Target, a DUF1090 family protein from Betaproteobacteria: MTAKAWFLPMLLLMLAQACWAQAAGDESGAIELQDEAMQRDRIRAERANEQARFSQQEALCYQKFAVNQCLAEQRRTRRELLTSLRRQETLLNDAQRKRMASAQLLRLDAKPSQAP

Starting nanobody, numbered sequentially along the chain: QVQLVESGGGLVQAGGSLRLSCAASGFIDSVNAMAWFRRAPGKEREFVAAIFWSVGLTYYADSVKGRFTISRDHAKNTVSLQMNSLRPEDTAVYYCAAQDPLSLLISRSAEYDYWGQGTRVTVSA

A model of the two together, with the target as the first chain:
């Protein structure tokens, strides 16, 4: 009955918990990648919908008395939406860079004996 | 502010179908995604399906793909979940959820800001 005999089982348990935390982190990254791809699909679809909307509304403007005002309003609406979508895409790109940087750090930590 | 109320739960035999409905009130036009989550007894809340409110694109958990269909009705401010080929493991309380703009993750329950009270679905063998 020695305190030394208990240190080894506790150390192995803590190492096993670290392995499980690492695996859970990898699964979280895969879920984030999947959700990011769906968000990019949404942004693509919203750009396409706006193109169709703008083309239709532009044509209708030529049937109005105040044609130039109608066109200006539609161009403003288009610009506001496209600016918002670009901002959202930038957020997704930043998240991707952060995820890729974290993944690179994990690979370096996992293979220290292979450093050049 | 968005309020969500689910309906359509009940008891059904395996192989049967149910249609859940989620009525939304408030300023739903600014919502990014709406989703269904479920919680089986003794388990954590799990993602079932989501739909982007603006464009109607859908996403499904692998366990329900091909059996469940999520849809939206802009005129009625509702989201529905058609559940076909139900199995006993689909037994759960089903929750409707809605997400504010700028949320990046659609399959994570922590990313949803508004929740309904839940509707119980029981699938008997």
């Amino acid at each position: 009955m020695t305190a030394k005999a208990w240190f080894l089982p506790m150390l192995l348990l803590m190492l096993a918990q670290a392995c499980w935390a690492q695996a859970a982190g990898d699964e979280s990254g895969a879920i984030e990648l999947q959700d990011e791809a769906m968000q990019r699909d949404r942004i693509r679809a919203e750009r396409a919908n706006e193109q169709a909307r703008f083309s239709q509304q532009e044509a209708l403007c030529y049937q109005k008395f105040a044609v130039n005002q109608c066109l200006a309003e539609q161009r403003r609406t288009r610009r506001e939406l496209l600016t918002s979508l670009r901002r959202q895409e930038t957020l997704l790109n930043d998240a991707q860079r952060k995820r890729m940087a974290s993944a690179q750090l994990l690979r370096l930590d996992a293979k220290p004996s292979q450093a050049p | 502010q968005v309020q969500l109320v689910e309906s359509g739960g009940g008891l059904v035999q395996a192989g049967g179908s149910l249609r859940l409905s989620c009525a939304a009130s408030g300023f739903i036009d600014s919502v990014n995604a709406m989703a269904w989550f479920r919680r089986a007894p003794g388990k954590e809340r799990e993602f079932v399906a989501a739909i982007f409110w603006s464009v109607g694109l859908t996403y499904y958990a692998d366990s329900v793909k091909g059996r469940f269909t999520i849809s939206r009705d802009h005129a009625k401010n509702t989201v529905s979940l058609q559940m076909n080929s139900l199995r006993p493991e689909d037994t759960a309380v089903y929750y409707c959820a809605a997400q504010d703009p700028l949320s990046l993750l659609i399959s994570r329950s922590a990313e949803y800001d508004y929740w309904g009270q839940g509707t119980r679905v029981t699938v008997s063998a």

Every structure and every verdict on binding here comes from prediction, not measurement.

## Mutant 1: Y59H/L105I

The double swap Y59H/L105I is predicted to bind more weakly than the starting nanobody. Originally, Y59 in CDR2 hydrogen-bonds to target Q34 and rests against Q34 and M38, while L105 in CDR3 lies against target E32 and D35. The mutant has no reliable placement on the target, and the two effects cannot be separated.

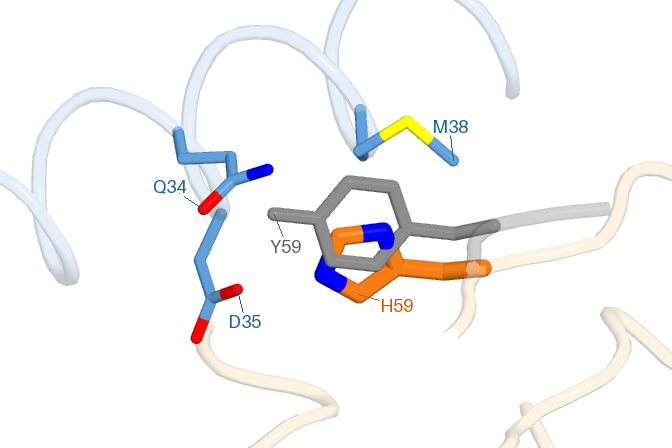
Y59H beside target Q34, D35 and M38, with the old side chain gray, the new one orange and target residues blue. These views use one predicted model apiece and draw its polar contacts as dashes; the text counts only contacts that most of the models share.

## Mutant 2: A110D

A110D leaves predicted binding about the same, so the starting design stays. Neither side chain at this CDR3 position makes lasting contact with the target. Binder Y59 loses its hydrogen bond to target Q34, which suggests that this bond is dispensable.

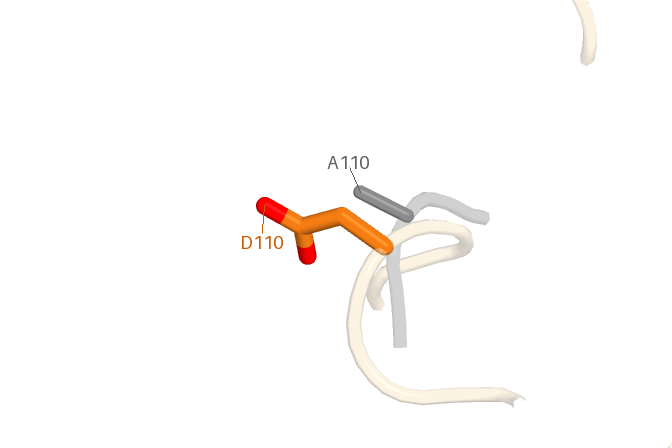
A110D, with no target residue near enough to draw.

## Mutant 3: S107K

With S107K, the modelled interaction is essentially unchanged. Serine in CDR3 hydrogen-bonds to target D35 through both backbone and side chain. Lysine keeps the backbone bond, lies along target D35 and M38, and bonds to target Q34, which binder Y59 releases. These gains and losses may cancel, and the swap is not kept.

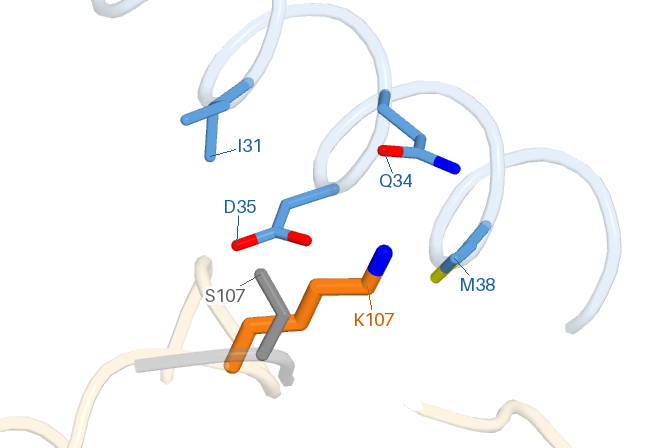
S107K among target I31, Q34, D35 and M38.

## Mutant 4: L104Q

L104Q comes out level in the prediction and is set aside. Glutamine preserves this CDR3 position's backbone hydrogen bond to target Q39 but gives up leucine's packing against target L92. Binder Y59 again loses its bond to target Q34. The leucine side chain seems to add little here.

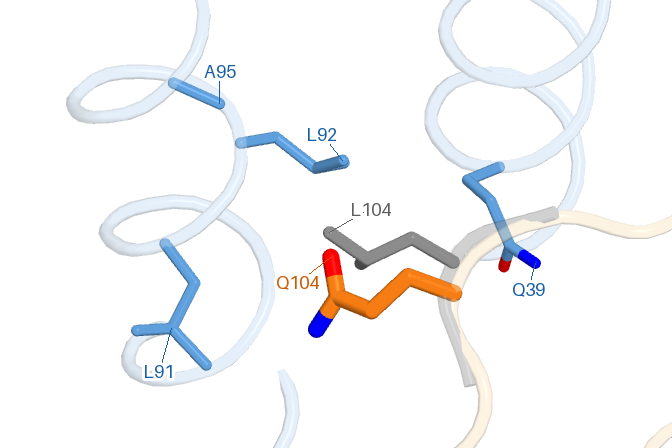
L104Q near target Q39, L91, L92 and A95.

## Mutant 5: F52M

F52M underperforms in silico. The CDR2 phenylalanine sits against M38, Q39 and R42 on a target helix, whereas the methionine mutant finds no convincing binding position. A flexible chain probably cannot replace the broad, rigid face of the ring.

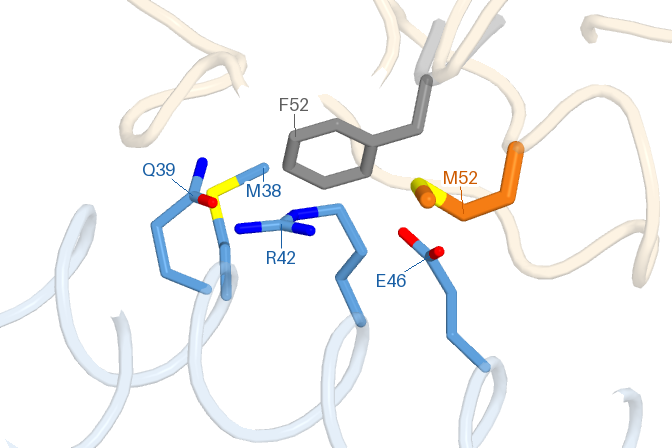
F52M facing target M38, Q39, R42 and E46.

## Mutant 6: V55P/I106L

The predicted effect of V55P/I106L is negative. V55 in CDR2 touches target A45 and E46, while I106 in CDR3 touches target M38 and makes a backbone hydrogen bond to target D35. The new contacts are uncertain. Proline could distort one loop, or leucine's different branching could spoil the fit of the other.

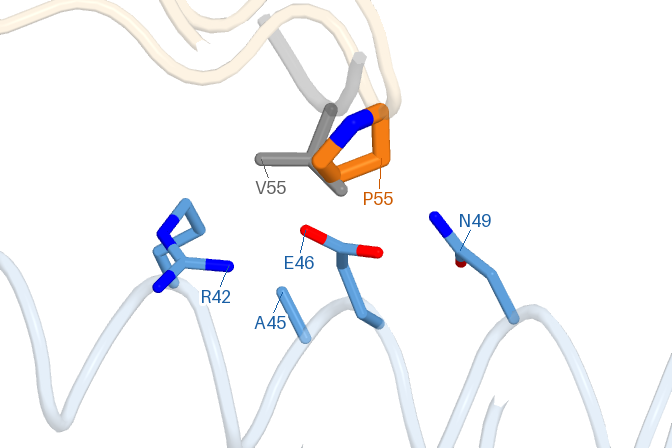
V55P beside target R42, A45, E46 and N49.

## Mutant 7: S54G/I106L

S54G/I106L comes out behind in the prediction, leaving the starting nanobody as the best design so far. Glycine removes the CDR2 hydroxyl that bonds to target E46, and leucine again reshapes the side chain against target M38. No dependable complex emerges. I106L is shared with the previous mutant, but neither isolates its effect.

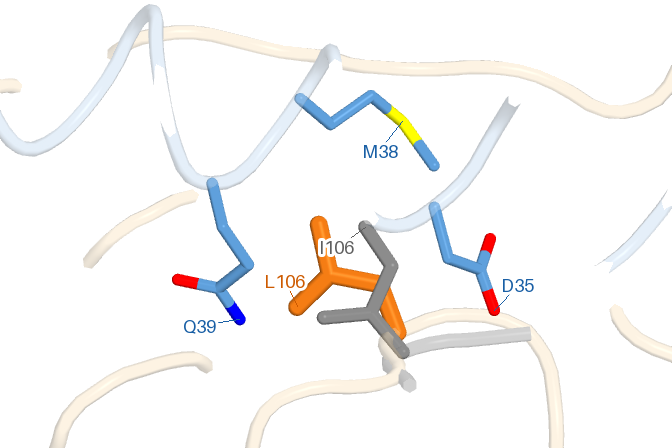
I106L next to target D35, M38 and Q39.

## Mutant 8: L105G/A110D

L105G/A110D is predicted to bind far more tightly, and both swaps are carried forward. Leucine lay against target E32 and D35; glycine only grazes D35, and binder D110 has no stable partner. Elsewhere, binder V55 gains packing against target R42 and binder I106 against target Q39, while binder Y59 loses its bond to target Q34.

Since A110D alone is neutral, L105G probably drives the gain, although the two may cooperate. Removing a greasy side chain from an acidic patch, or freeing the backbone, may let CDR3 settle better on the helix.

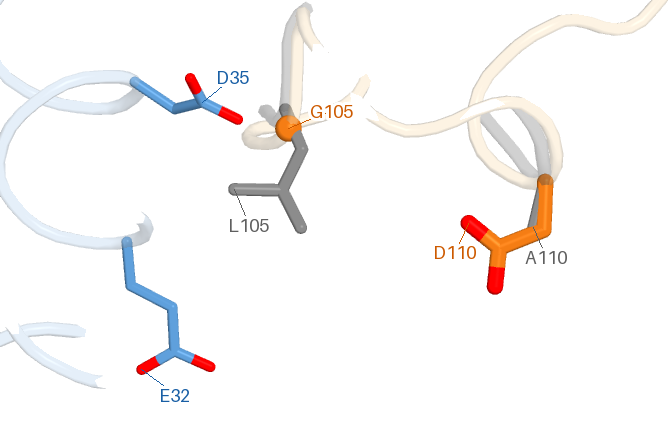
L105G/A110D with target E32 and D35.

## Mutant 9: F52Y

Adding F52Y to the new best design makes the modelled interaction much weaker. Phenylalanine fits against target M38, Q39 and R42, but the tyrosine version cannot be placed reliably. Its extra hydroxyl may crowd the site or be buried without a partner. Together with F52M, this points to a preference for a plain aromatic ring.

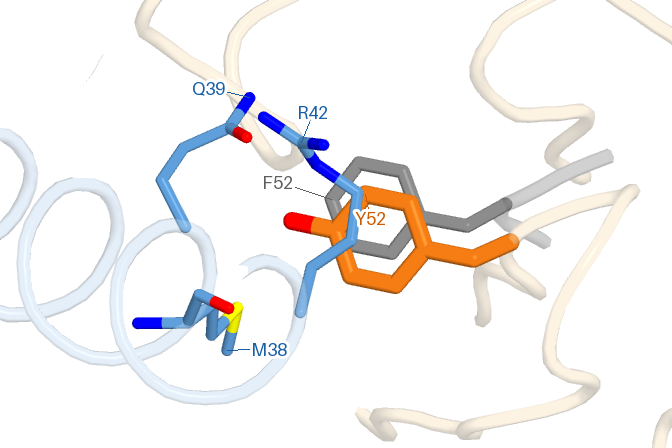
F52Y facing target M38, Q39 and R42.

## Mutant 10: V55P

V55P, now as a single swap, falls far behind the best design so far in the prediction. Valine covers target R42, A45 and E46, and with proline the binding position becomes uncertain. Proline restricts the backbone and removes an amide hydrogen, which may bend CDR2 out of shape. It could also account for mutant 6.

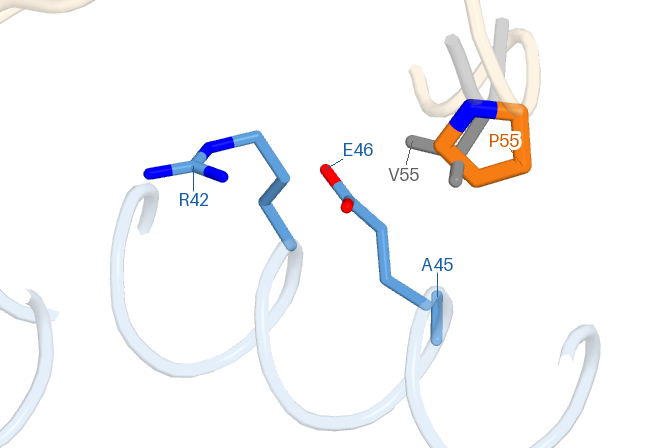
V55P alongside target R42, A45 and E46.

## Mutant 11: N32R/S103Y

N32R/S103Y has a strongly negative predicted effect. N32 in CDR1 hydrogen-bonds to and leans on target R42, and the backbone of S103 in CDR3 bonds to target Q39. The mutant yields no trustworthy contacts. Arginine may repel target R42 and tyrosine may be too bulky, but their shares are unknown.

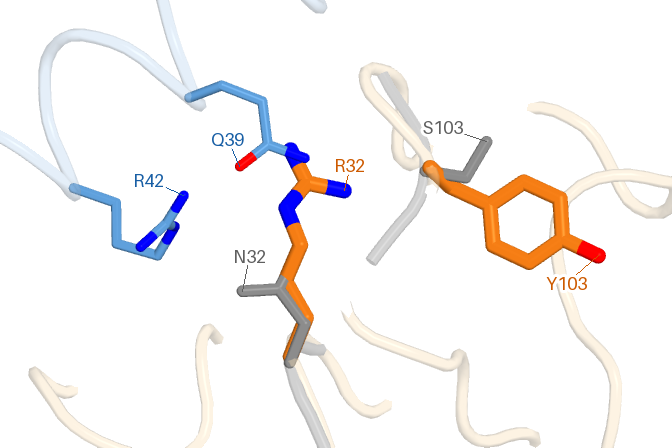
N32R/S103Y overlaid on the earlier design's pose, with target Q39 and R42.

## Mutant 12: L102F

L102F outperforms the best design so far by a wide margin in silico and is kept. Leucine at this CDR3 position reaches only target Q88, while phenylalanine spans target Q39, Q88 and L91. Binder N32 and Q99 also gain hydrogen bonds to target Q39. The larger ring appears to bridge two helical segments and may help align its polar neighbours.

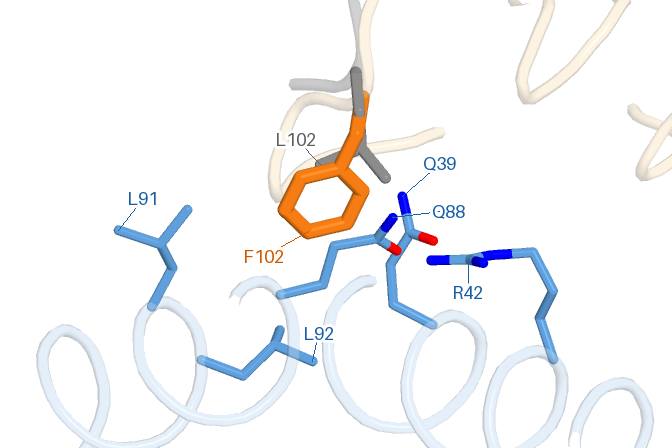
L102F among target Q39, R42, Q88, L91 and L92.

## Mutant 13: N32E

On this updated design, N32E is predicted to bind far more weakly. Asparagine now hydrogen-bonds to both target Q39 and R42, whereas the glutamate mutant has no well-defined placement. An acid might seem a natural partner for target R42, but glutamate is longer and its carboxylate cannot donate a hydrogen bond. A short, neutral amide probably fits better, consistent with mutant 11.

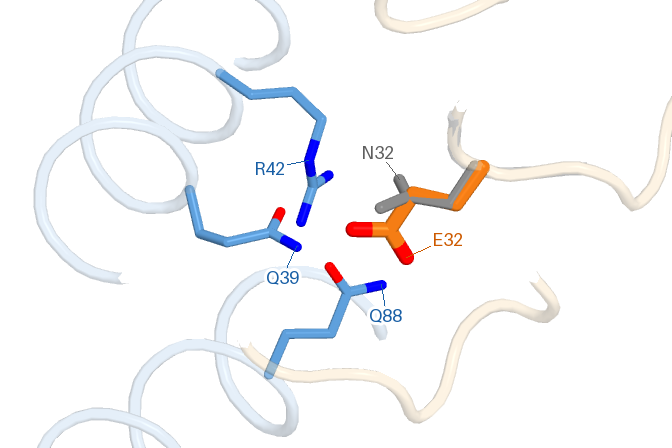
N32E overlaid on the earlier design's pose, with target Q39, R42 and Q88.

## Mutant 14: L57H

The modelled interaction gets weaker with L57H. Leucine in CDR2 rests on target D41, while histidine merely brushes D41 and nearby A45. Binder G105 gains a backbone hydrogen bond to target Q39, but binder F102 loses its packing there. The lost packing seems to outweigh the new bond.

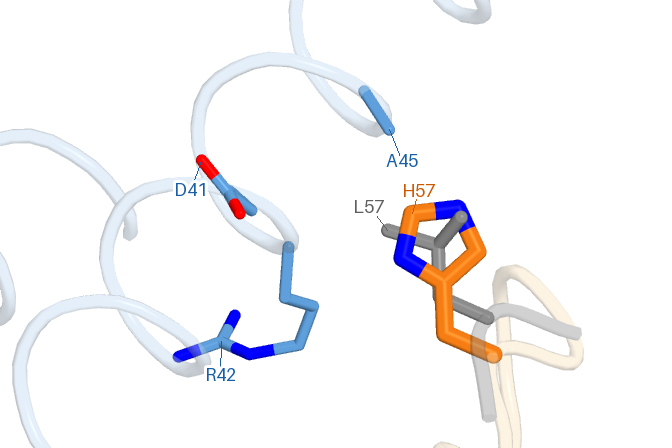
L57H near target D41, R42 and A45.

## Mutant 15: S103V/I106F

S103V/I106F underperforms heavily in silico. Binder S103 and I106 make backbone hydrogen bonds to target Q39 and D35 respectively, and the isoleucine nestles against target D35, M38 and Q39. The mutant's position on the target is unresolved. Branched valine may strain CDR3, or phenylalanine may overfill the site.

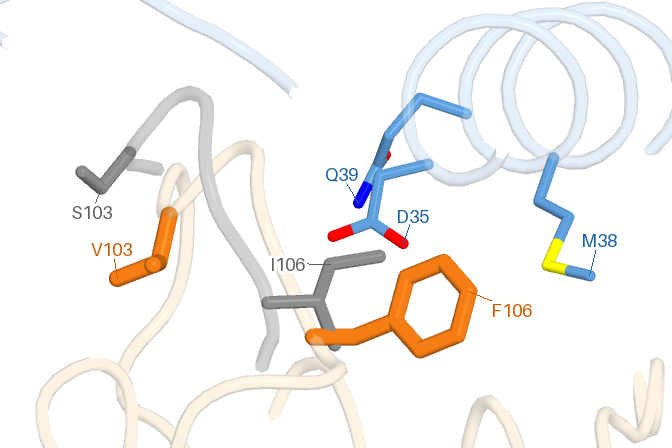
S103V/I106F with target D35, M38 and Q39.

## The resulting design

The best design overall is mutant 12, which carries L102F/L105G/A110D. It is predicted to bind far more tightly than the start, with moderate confidence in its modelled interface.

Final sequence: QVQLVESGGGLVQAGGSLRLSCAASGFIDSVNAMAWFRRAPGKEREFVAAIFWSVGLTYYADSVKGRFTISRDHAKNTVSLQMNSLRPEDTAVYYCAAQDPFSLGISRSDEYDYWGQGTRVTVSA

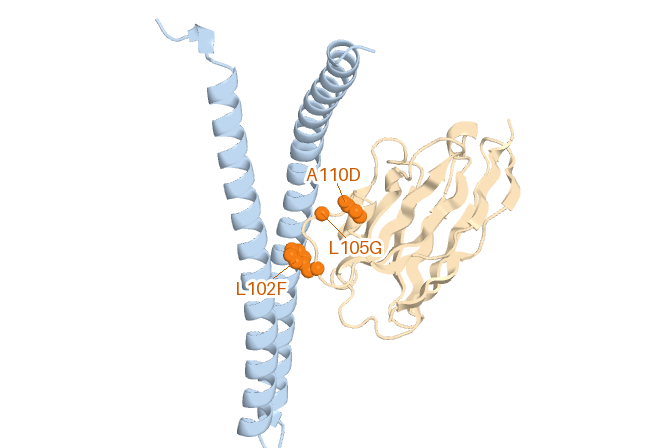
The final complex, with the target pale blue, the binder pale orange and the changed side chains as orange spheres.

## What this target wants

The predictions favor a binder that covers the target helix from D35 to E46 and reaches across to Q88, L91 and L92. In CDR3, they favor phenylalanine at 102 to bridge these surfaces, and probably glycine at 105 beside the acidic patch. Binder S103, I106 and S107 anchor the loop through backbone hydrogen bonds to target Q39 and D35. Binder N32 and Q99 supply neutral amides for target Q39, with the asparagine also holding target R42.

In CDR2, the favored pattern is a plain phenyl ring at 52, aliphatic side chains at 55 and 57, and probably serine at 54 for target E46. Binder positions 104, 107 and 110 tolerate the polar swaps tried on the starting design.

The predictions argue against methionine or tyrosine at binder position 52, proline at 55, histidine at 57 and glutamate at 32. Swaps at 54, 59, 103 and 106, and arginine at 32, lose only in pairs, so the case against each is less certain.